# Binder Edits Against a Poribacteria Tetratricopeptide Repeat Protein

The target was a tetratricopeptide repeat protein from Poribacteria bacterium.

Target sequence: MMQELNQECAETYYNRGLAHSKKGELELAIKDYTKAIELKPDYADAYYNRGGAFLRLGERQKAKSDLATARNLGSDAITAVDKILRDYDRAWKTLGNL

Starting minibinder sequence: MFSFFSKNSKKSEEEIRKMVYKIVRLGREKNPDFDVAIEAFLKGLKDDPDGLIALLFLIDGLIEKFKDKDPELAEVLEKAYDKIEEFIRENN

In silico complex, binder last:
Amino acid sequence: MMQELNQECAETYYNRGLAHSKKGELELAIKDYTKAIELKPDYADAYYNRGGAFLRLGERQKAKSDLATARNLGSDAITAVDKILRDYDRAWKTLGNL
Amino acid sequence: MFSFFSKNSKKSEEEIRKMVYKIVRLGREKNPDFDVAIEAFLKGLKDDPDGLIALLFLIDGLIEKFKDKDPELAEVLEKAYDKIEEFIRENN
């Protein structure tokens, strides 16, 4: 009941963060993603998108930390990136650094 | 399947992969066109911020994967990372 309300509120902050990010209001987007994560600590997509906002601000270490968390939580976006990394390792051995 | 790139990016996975291969090749051969080639890729992604961010995450993953196996490759990728990050910052 309280947990369900927190999850609904987390989605509201997350969606508001997305809107701020589209407007280029990166600090506000990060604030909203952070609130979403406080309400739902396993919100994988919020970590991924906060990481993206940190990258746009030049905060590489913070972005790497959020990316690692999103990866551990199974974000769909980072799963696609990881599949490319695995395919690239195999193709790299074949296509090489000739 | 790489649905994220096709859903959120205007560039296909194969195009992004080809960009990375070219960055690596030019960087390893210390080609004077290295910087210009990266800038041309970035101009082609200028209107695709999700693609630029995914590209940075991909390059960072490659740096981590190869830093112990091929430090020279990792250094080339770090240079590319820095240029992409600077491009994102200057165009936001």
């Amino acid at each position: 009941m309280m947990q369900e309300l927190n999850q609904e509120c987390a989605e509201t902050y997350y969606n508001r963060g997305l809107a701020h990010s589209k407007k280029g209001e990166l600090e506000l987007a990060i604030k909203d993603y952070t609130k979403a994560i406080e309400l739902k600590p396993d919100y994988a997509d919020a970590y991924y998108n906060r990481g993206g906002a940190f990258l746009r601000l030049g905060e590489r270490q913070k972005a790497k930390s959020d990316l690692a968390t999103a990866r551990n939580l199974g974000s769909d976006a980072i799963t696609a990136v990881d599949k490319i990394l695995r395919d690239y390792d195999r193709a790299w051995k074949t296509l090489g650094n000739l | 399947m790489f649905s994220f790139f096709s859903k959120n990016s205007k560039k296909s996975e194969e195009e992004i992969r080809k960009m990375v291969y070219k960055i690596v090749r030019l960087g390893r051969e210390k080609n004077p066109d290295f910087d210009v080639a990266i800038e041309a890729f970035l101009k082609g992604l200028k209107d695709d911020p999700d693609g630029l961010i995914a590209l940075l995450f991909l390059i960072d993953g490659l740096i981590e994967k190869f830093k112990d196996k091929d430090p020279e490759l990792a250094e080339v990728l770090e240079k590319a990372y820095d240029k992409i990050e600077e491009f994102i910052r200057e165009n936001n």

All structures here were modelled, so every effect on binding is a prediction, not a measurement.

## R89→I

In the starting design, the first template, R89 of binder helix 4 only grazed target R56. Taken on its own, R89→I appeared to favor predicted binding strongly, and the variant became the template.

The binder repositioned, with I89 against target L55, G58 and R60, while binder D60 and E78 lost their salt bridges to target K64 and R60. Isoleucine probably suited the nonpolar surface of L55 and the R60 stem, and it removed a positive charge from an arginine-rich neighborhood.

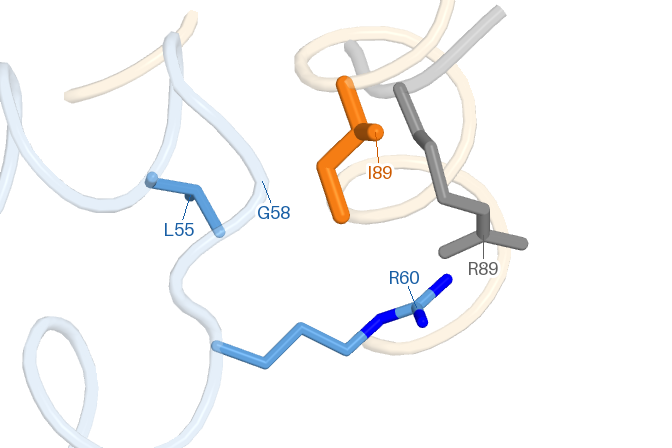
R89→I beside target L55, G58 and R60, with the old binder laid onto the new pose, the old side chain gray, the new one orange and target residues blue. The close-ups each come from a single predicted structure, whose polar contacts are dashed; some don't hold up in repeat predictions, and the text doesn't count them.

## I88→M

The neighboring binder residue, I88, rested on target L55 and R56. Relative to the template, I88→M was predicted to bind far worse, and it was dropped.

Methionine reached the same residues, but the pose moved and binder V20 and Y21 left target I84 and A91. Hydrophobicity alone seemed insufficient here, and the compact, branched shape of isoleucine may have mattered too.

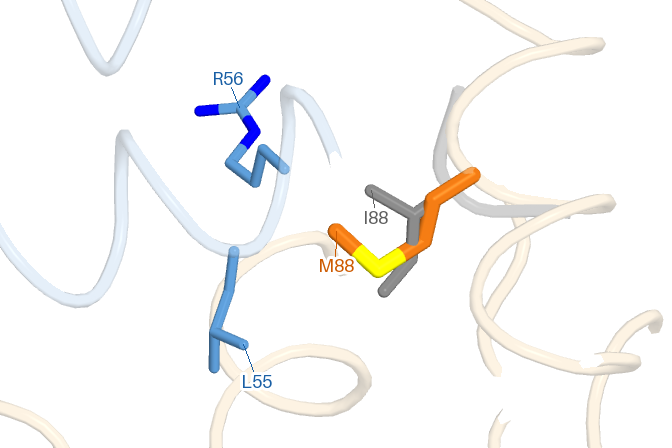
I88→M with target L55 and R56, the old binder laid onto the new pose.

## D60→E

D60, in binder helix 3, formed a salt bridge with target R71. D60→E appeared inconsequential for predicted binding, so aspartate stayed.

Glutamate kept the bridge and also lay against R71, while binder R28 and F66 lost touch with target W92 and Y88. With both partners on the move at a side chain's tip, the charge pair could presumably absorb an extra methylene.

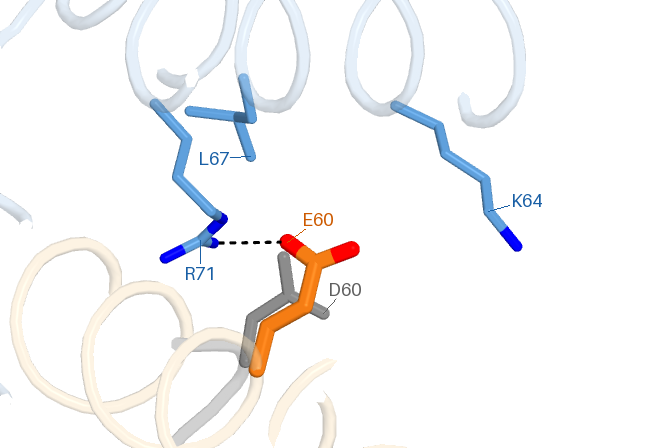
D60→E near target K64, L67 and R71.

## L56→I

L56 of binder helix 3 made only glancing contact with target L55 and L67. In isolation, L56→I appeared to disfavor binding in the model, and it was not kept.

Isoleucine settled against target L55 and salt bridges to target K64 and R60 returned, but binder P49, K65 and E85 lost packing on target R56, V81 and L55. Branching next to the backbone suits a helix less well than leucine's shape does, and may have disturbed the surrounding fit.

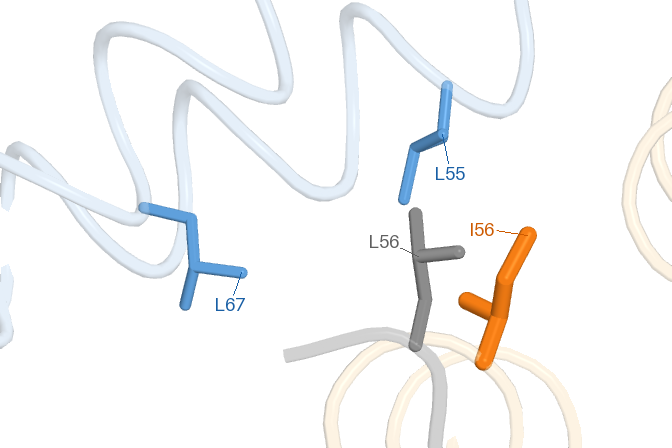
L56→I near target L55 and L67.

## I53→M

Binder I53, also in helix 3, lay against target Y48, G52 and L55. Compared with the template, I53→M was expected to bind about the same, and the template stood.

Methionine retained target G52 but exchanged Y48 and L55 for L67. Elsewhere, binder Y21 moved from target A91 to I84 and D87. The patch seemed broad enough for either nonpolar side chain to find partners.

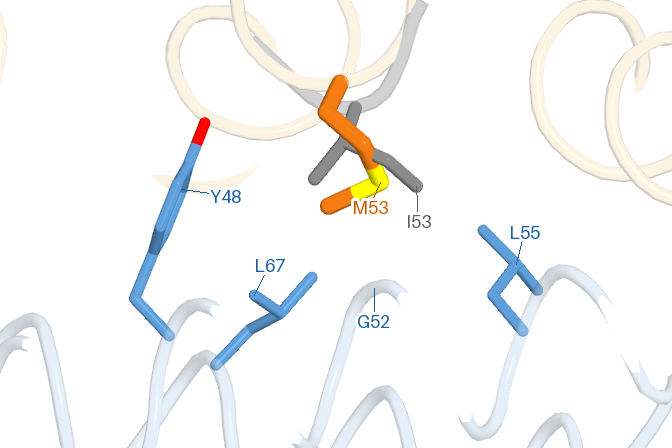
I53→M among target Y48, G52, L55 and L67.

## E85→L

E85 of binder helix 4 touched target L55 and R60 and formed a salt bridge with the latter. E85→L appeared highly detrimental to predicted binding and was discarded.

The variant could not be placed reliably on the target, so its contacts were unknown. Leucine cannot pair with arginine's charge, and losing that pairing plausibly removed an anchor for the helix.

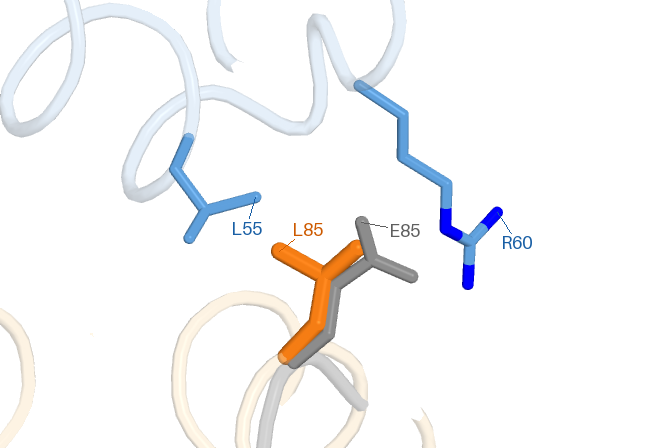
E85→L near target L55 and R60, the variant laid onto the earlier design's pose.

## N8→L

N8, in the binder's N-terminal loop, touched target K22. Considered alone, N8→L appeared to favor computed binding, and it joined R89→I in the template.

L8 itself made no lasting contact with the target. However, binder K7 gained a hydrogen bond to target N49, binder F57 reached target A70, and binder V24 moved from target Y88 to L85. Binder R17 also no longer sat close to the like-charged target K83. The benefit was probably indirect, perhaps arising from a rearranged loop.

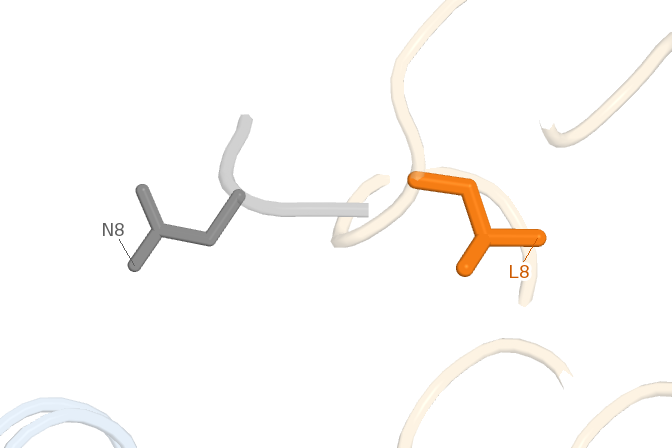
N8→L, the old binder laid onto the new pose, with no target residue near enough to draw.

## F2→L

In the same binder loop, F2 lay across target T79, A80 and K83. Against the updated template, F2→L was predicted to bind about equally well, and it was not adopted.

Leucine touched target D76 instead. A residue so near the chain end can probably resettle at little cost, which would explain why the aromatic ring was dispensable.

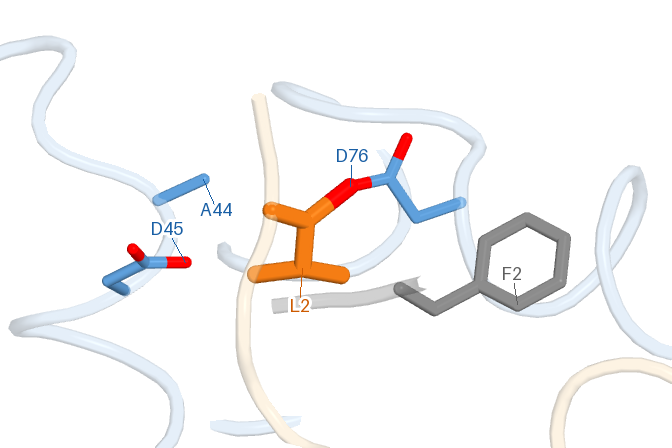
F2→L near target A44, D45 and D76.

## I89→R

Binder I89 sat against target L55, G58 and R60. I89→R, which restored the starting residue, appeared severely detrimental to modelled binding, so isoleucine remained.

Arginine placed its positive charge near target R60. The pose shifted, and binder F2 and K7 lost packing on target T79, A80 and L18. The result mirrored the first variant, supporting the inference that this site preferred nonpolar packing to a like charge.

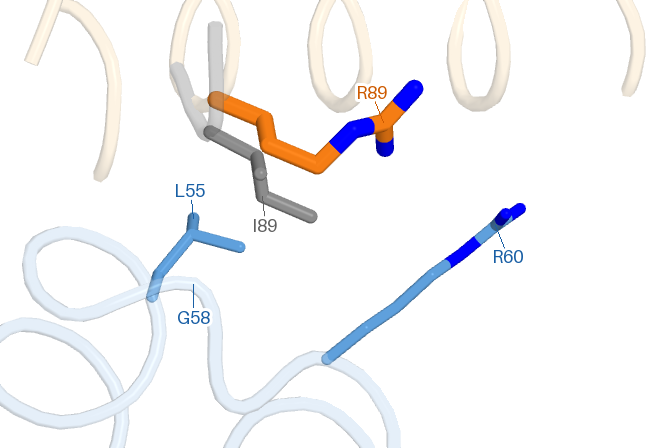
I89→R beside target L55, G58 and R60.

## R25→F

R25 of binder helix 1 leaned on target W92. By itself, R25→F appeared neutral for predicted binding, and the template was unchanged.

Phenylalanine found no steady partner on the target, and binder F4 lost contact with target A80. An aromatic ring near tryptophan did not guarantee stacking, and the original contact had probably contributed little.

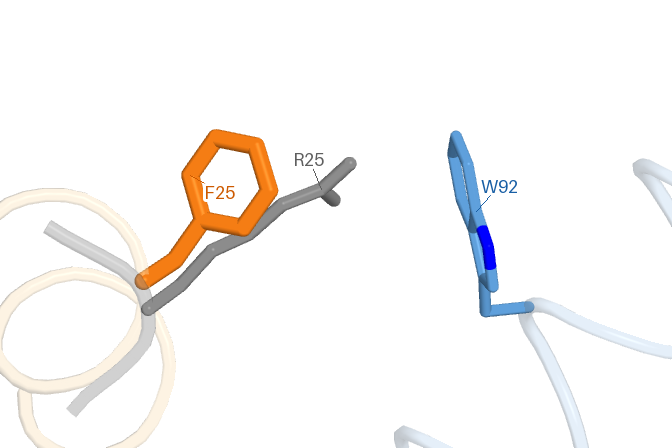
R25→F near target W92.

## A54→D

A54, in binder helix 3, made a backbone hydrogen bond to target Y48. Relative to the template, A54→D was computed to bind much more weakly, and it was set aside.

Aspartate also hydrogen-bonded to Y48, but the pose changed and binder S3 and K7 lost their hydrogen bonds to target D45 and N49. A larger, charged group probably fitted poorly at such close quarters, where shedding its water would be costly.

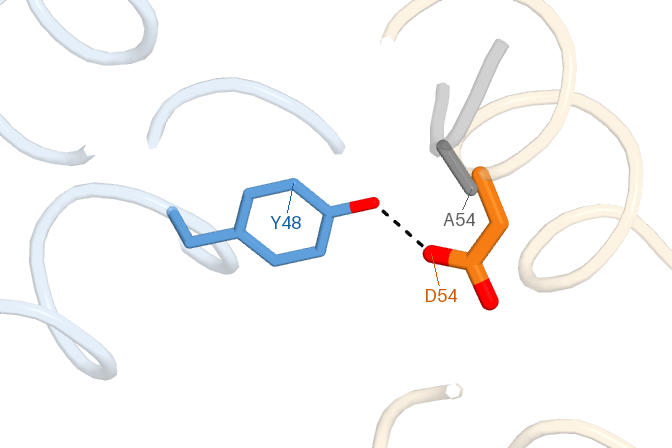
A54→D beside target Y48.

## L62→M

L62 of binder helix 3 was in contact with target V81. L62→M appeared very detrimental to predicted binding and was not carried forward.

Methionine lay on target L85 instead. The binder shifted, its V20, V24 and F57 losing target I84, L85 and A70, respectively. The longer side chain may have competed with V24 for L85 and unsettled the hydrophobic cluster.

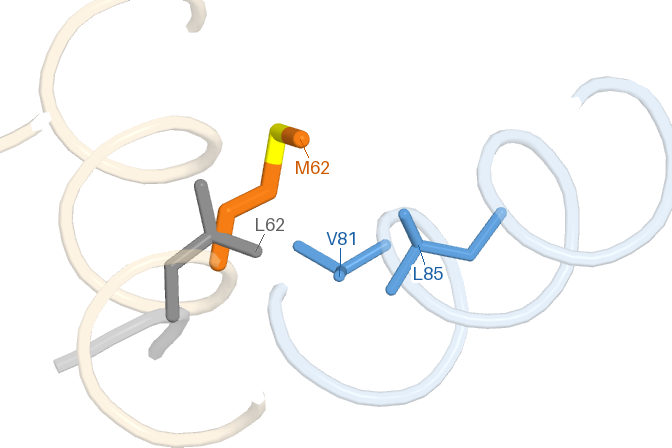
L62→M near target V81 and L85.

## L56→V

Binder L56 still only brushed target L55 and L67. Taken alone, L56→V appeared to disfavor modelled binding, and leucine was retained.

Valine made closer contact with target L55, yet the pose moved and binder F2 and K7 lost packing on the target. Valine and isoleucine both branch next to the backbone, and their shared outcome suggested that L56 mattered more for shaping helix 3 than for touching the target.

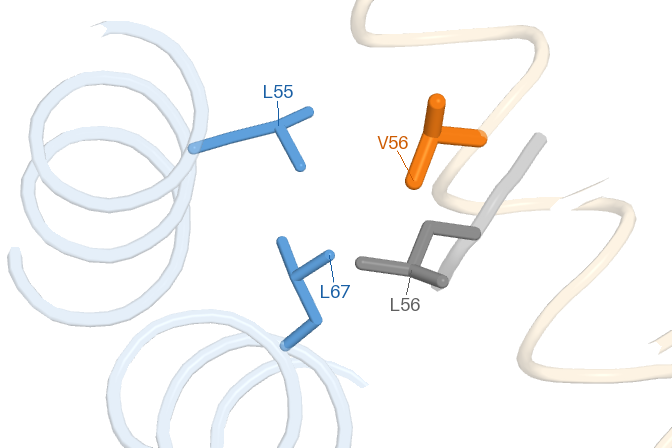
L56→V near target L55 and L67.

## K18→W

K18, in binder helix 1, rested against target Y88. Measured against the template in the model, K18→W was expected to bind much the same, and lysine stayed.

Tryptophan rested on Y88 too, with no other contact changing. The position was probably exposed enough that a large ring offered little beyond lysine's aliphatic stem.

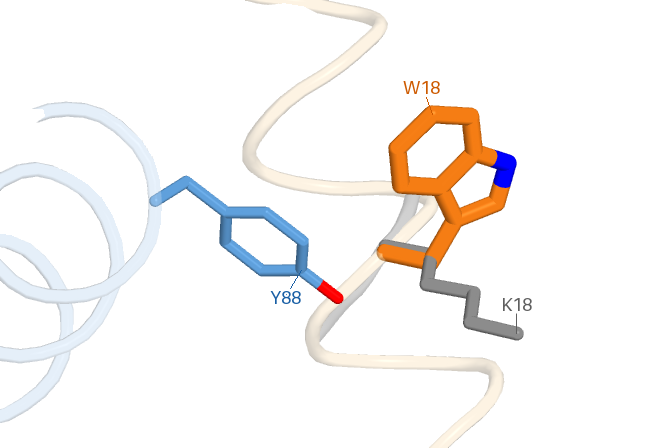
K18→W beside target Y88.

## I88→E

Binder I88 covered target L55 and R56. I88→E appeared strongly detrimental to computed binding and was left out.

Glutamate only skimmed R56, formed no salt bridge and lost L55. The pose shifted, and binder F2 and S3 lost their contacts with target T79, A80 and D45. Together with the methionine variant, this suggested that the site needed a closely fitting nonpolar shape, despite the neighboring arginine.

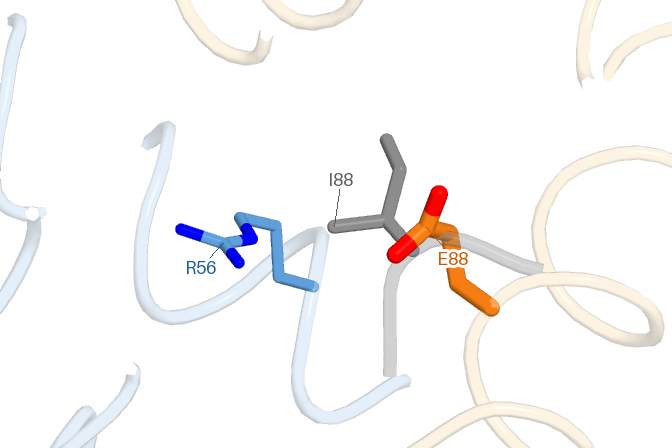
I88→E near target R56, the old binder laid onto the new pose.

## F57→A

F57 of binder helix 3 was surrounded by target Y48, L67, A70, R71, S75 and A77. On its own, F57→A appeared to disfavor predicted binding, so phenylalanine was kept.

Alanine reached only Y48. Removing the ring probably left the space among these residues unfilled.

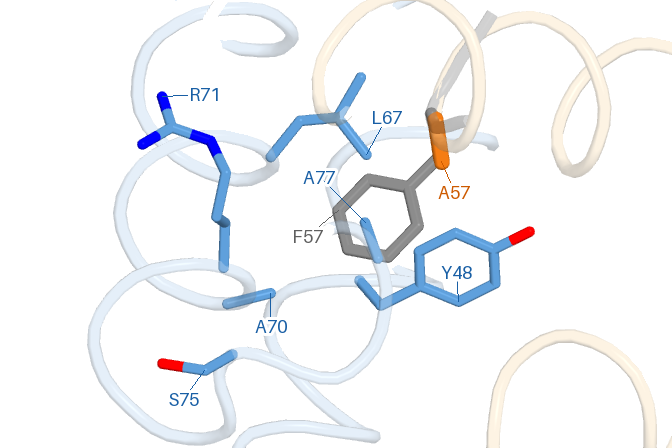
F57→A among target Y48, L67, A70, R71, S75 and A77.

## The resulting design

The best design overall carried N8→L + R89→I. It was predicted to bind far better than the starting design, and its interface was modelled with confidence.

Final minibinder sequence: MFSFFSKLSKKSEEEIRKMVYKIVRLGREKNPDFDVAIEAFLKGLKDDPDGLIALLFLIDGLIEKFKDKDPELAEVLEKAYDKIEEFIIENN

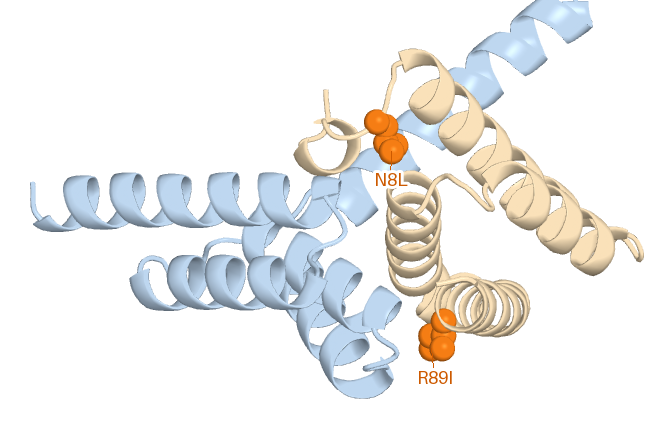
The whole final complex, with the target pale blue, the binder pale orange and side chains that differ from the start as orange spheres.

## What the target wants from a binder

Around target L55, R56, G58 and R60, the predictions favored isoleucine at binder positions 88 and 89, with glutamate at 85 to pair with R60. The best choice thus depended on whether a position met an arginine's stem or its charged tip. Arginine at 89, leucine at 85, and methionine or glutamate at 88 all carried large predicted penalties.

Along binder helix 3, the predictions favored a large ring at 57, between target Y48, L67 and A77, and a small residue at 54, beside Y48. Leucine was preferred to isoleucine or valine at 56, and to methionine at 62, near target V81. Either acid served at binder position 60, opposite target R71, and either isoleucine or methionine at 53.

Binder helix 1 covered target I84, L85 and Y88, but aromatic replacements at its positions 18 and 25 brought no predicted gain. The N-terminal loop tolerated leucine at 2 and fared better with it at 8, apparently indirectly. Above all, the predictions favored preserving side-chain shape in the packed regions and avoiding positive charge beside target R60.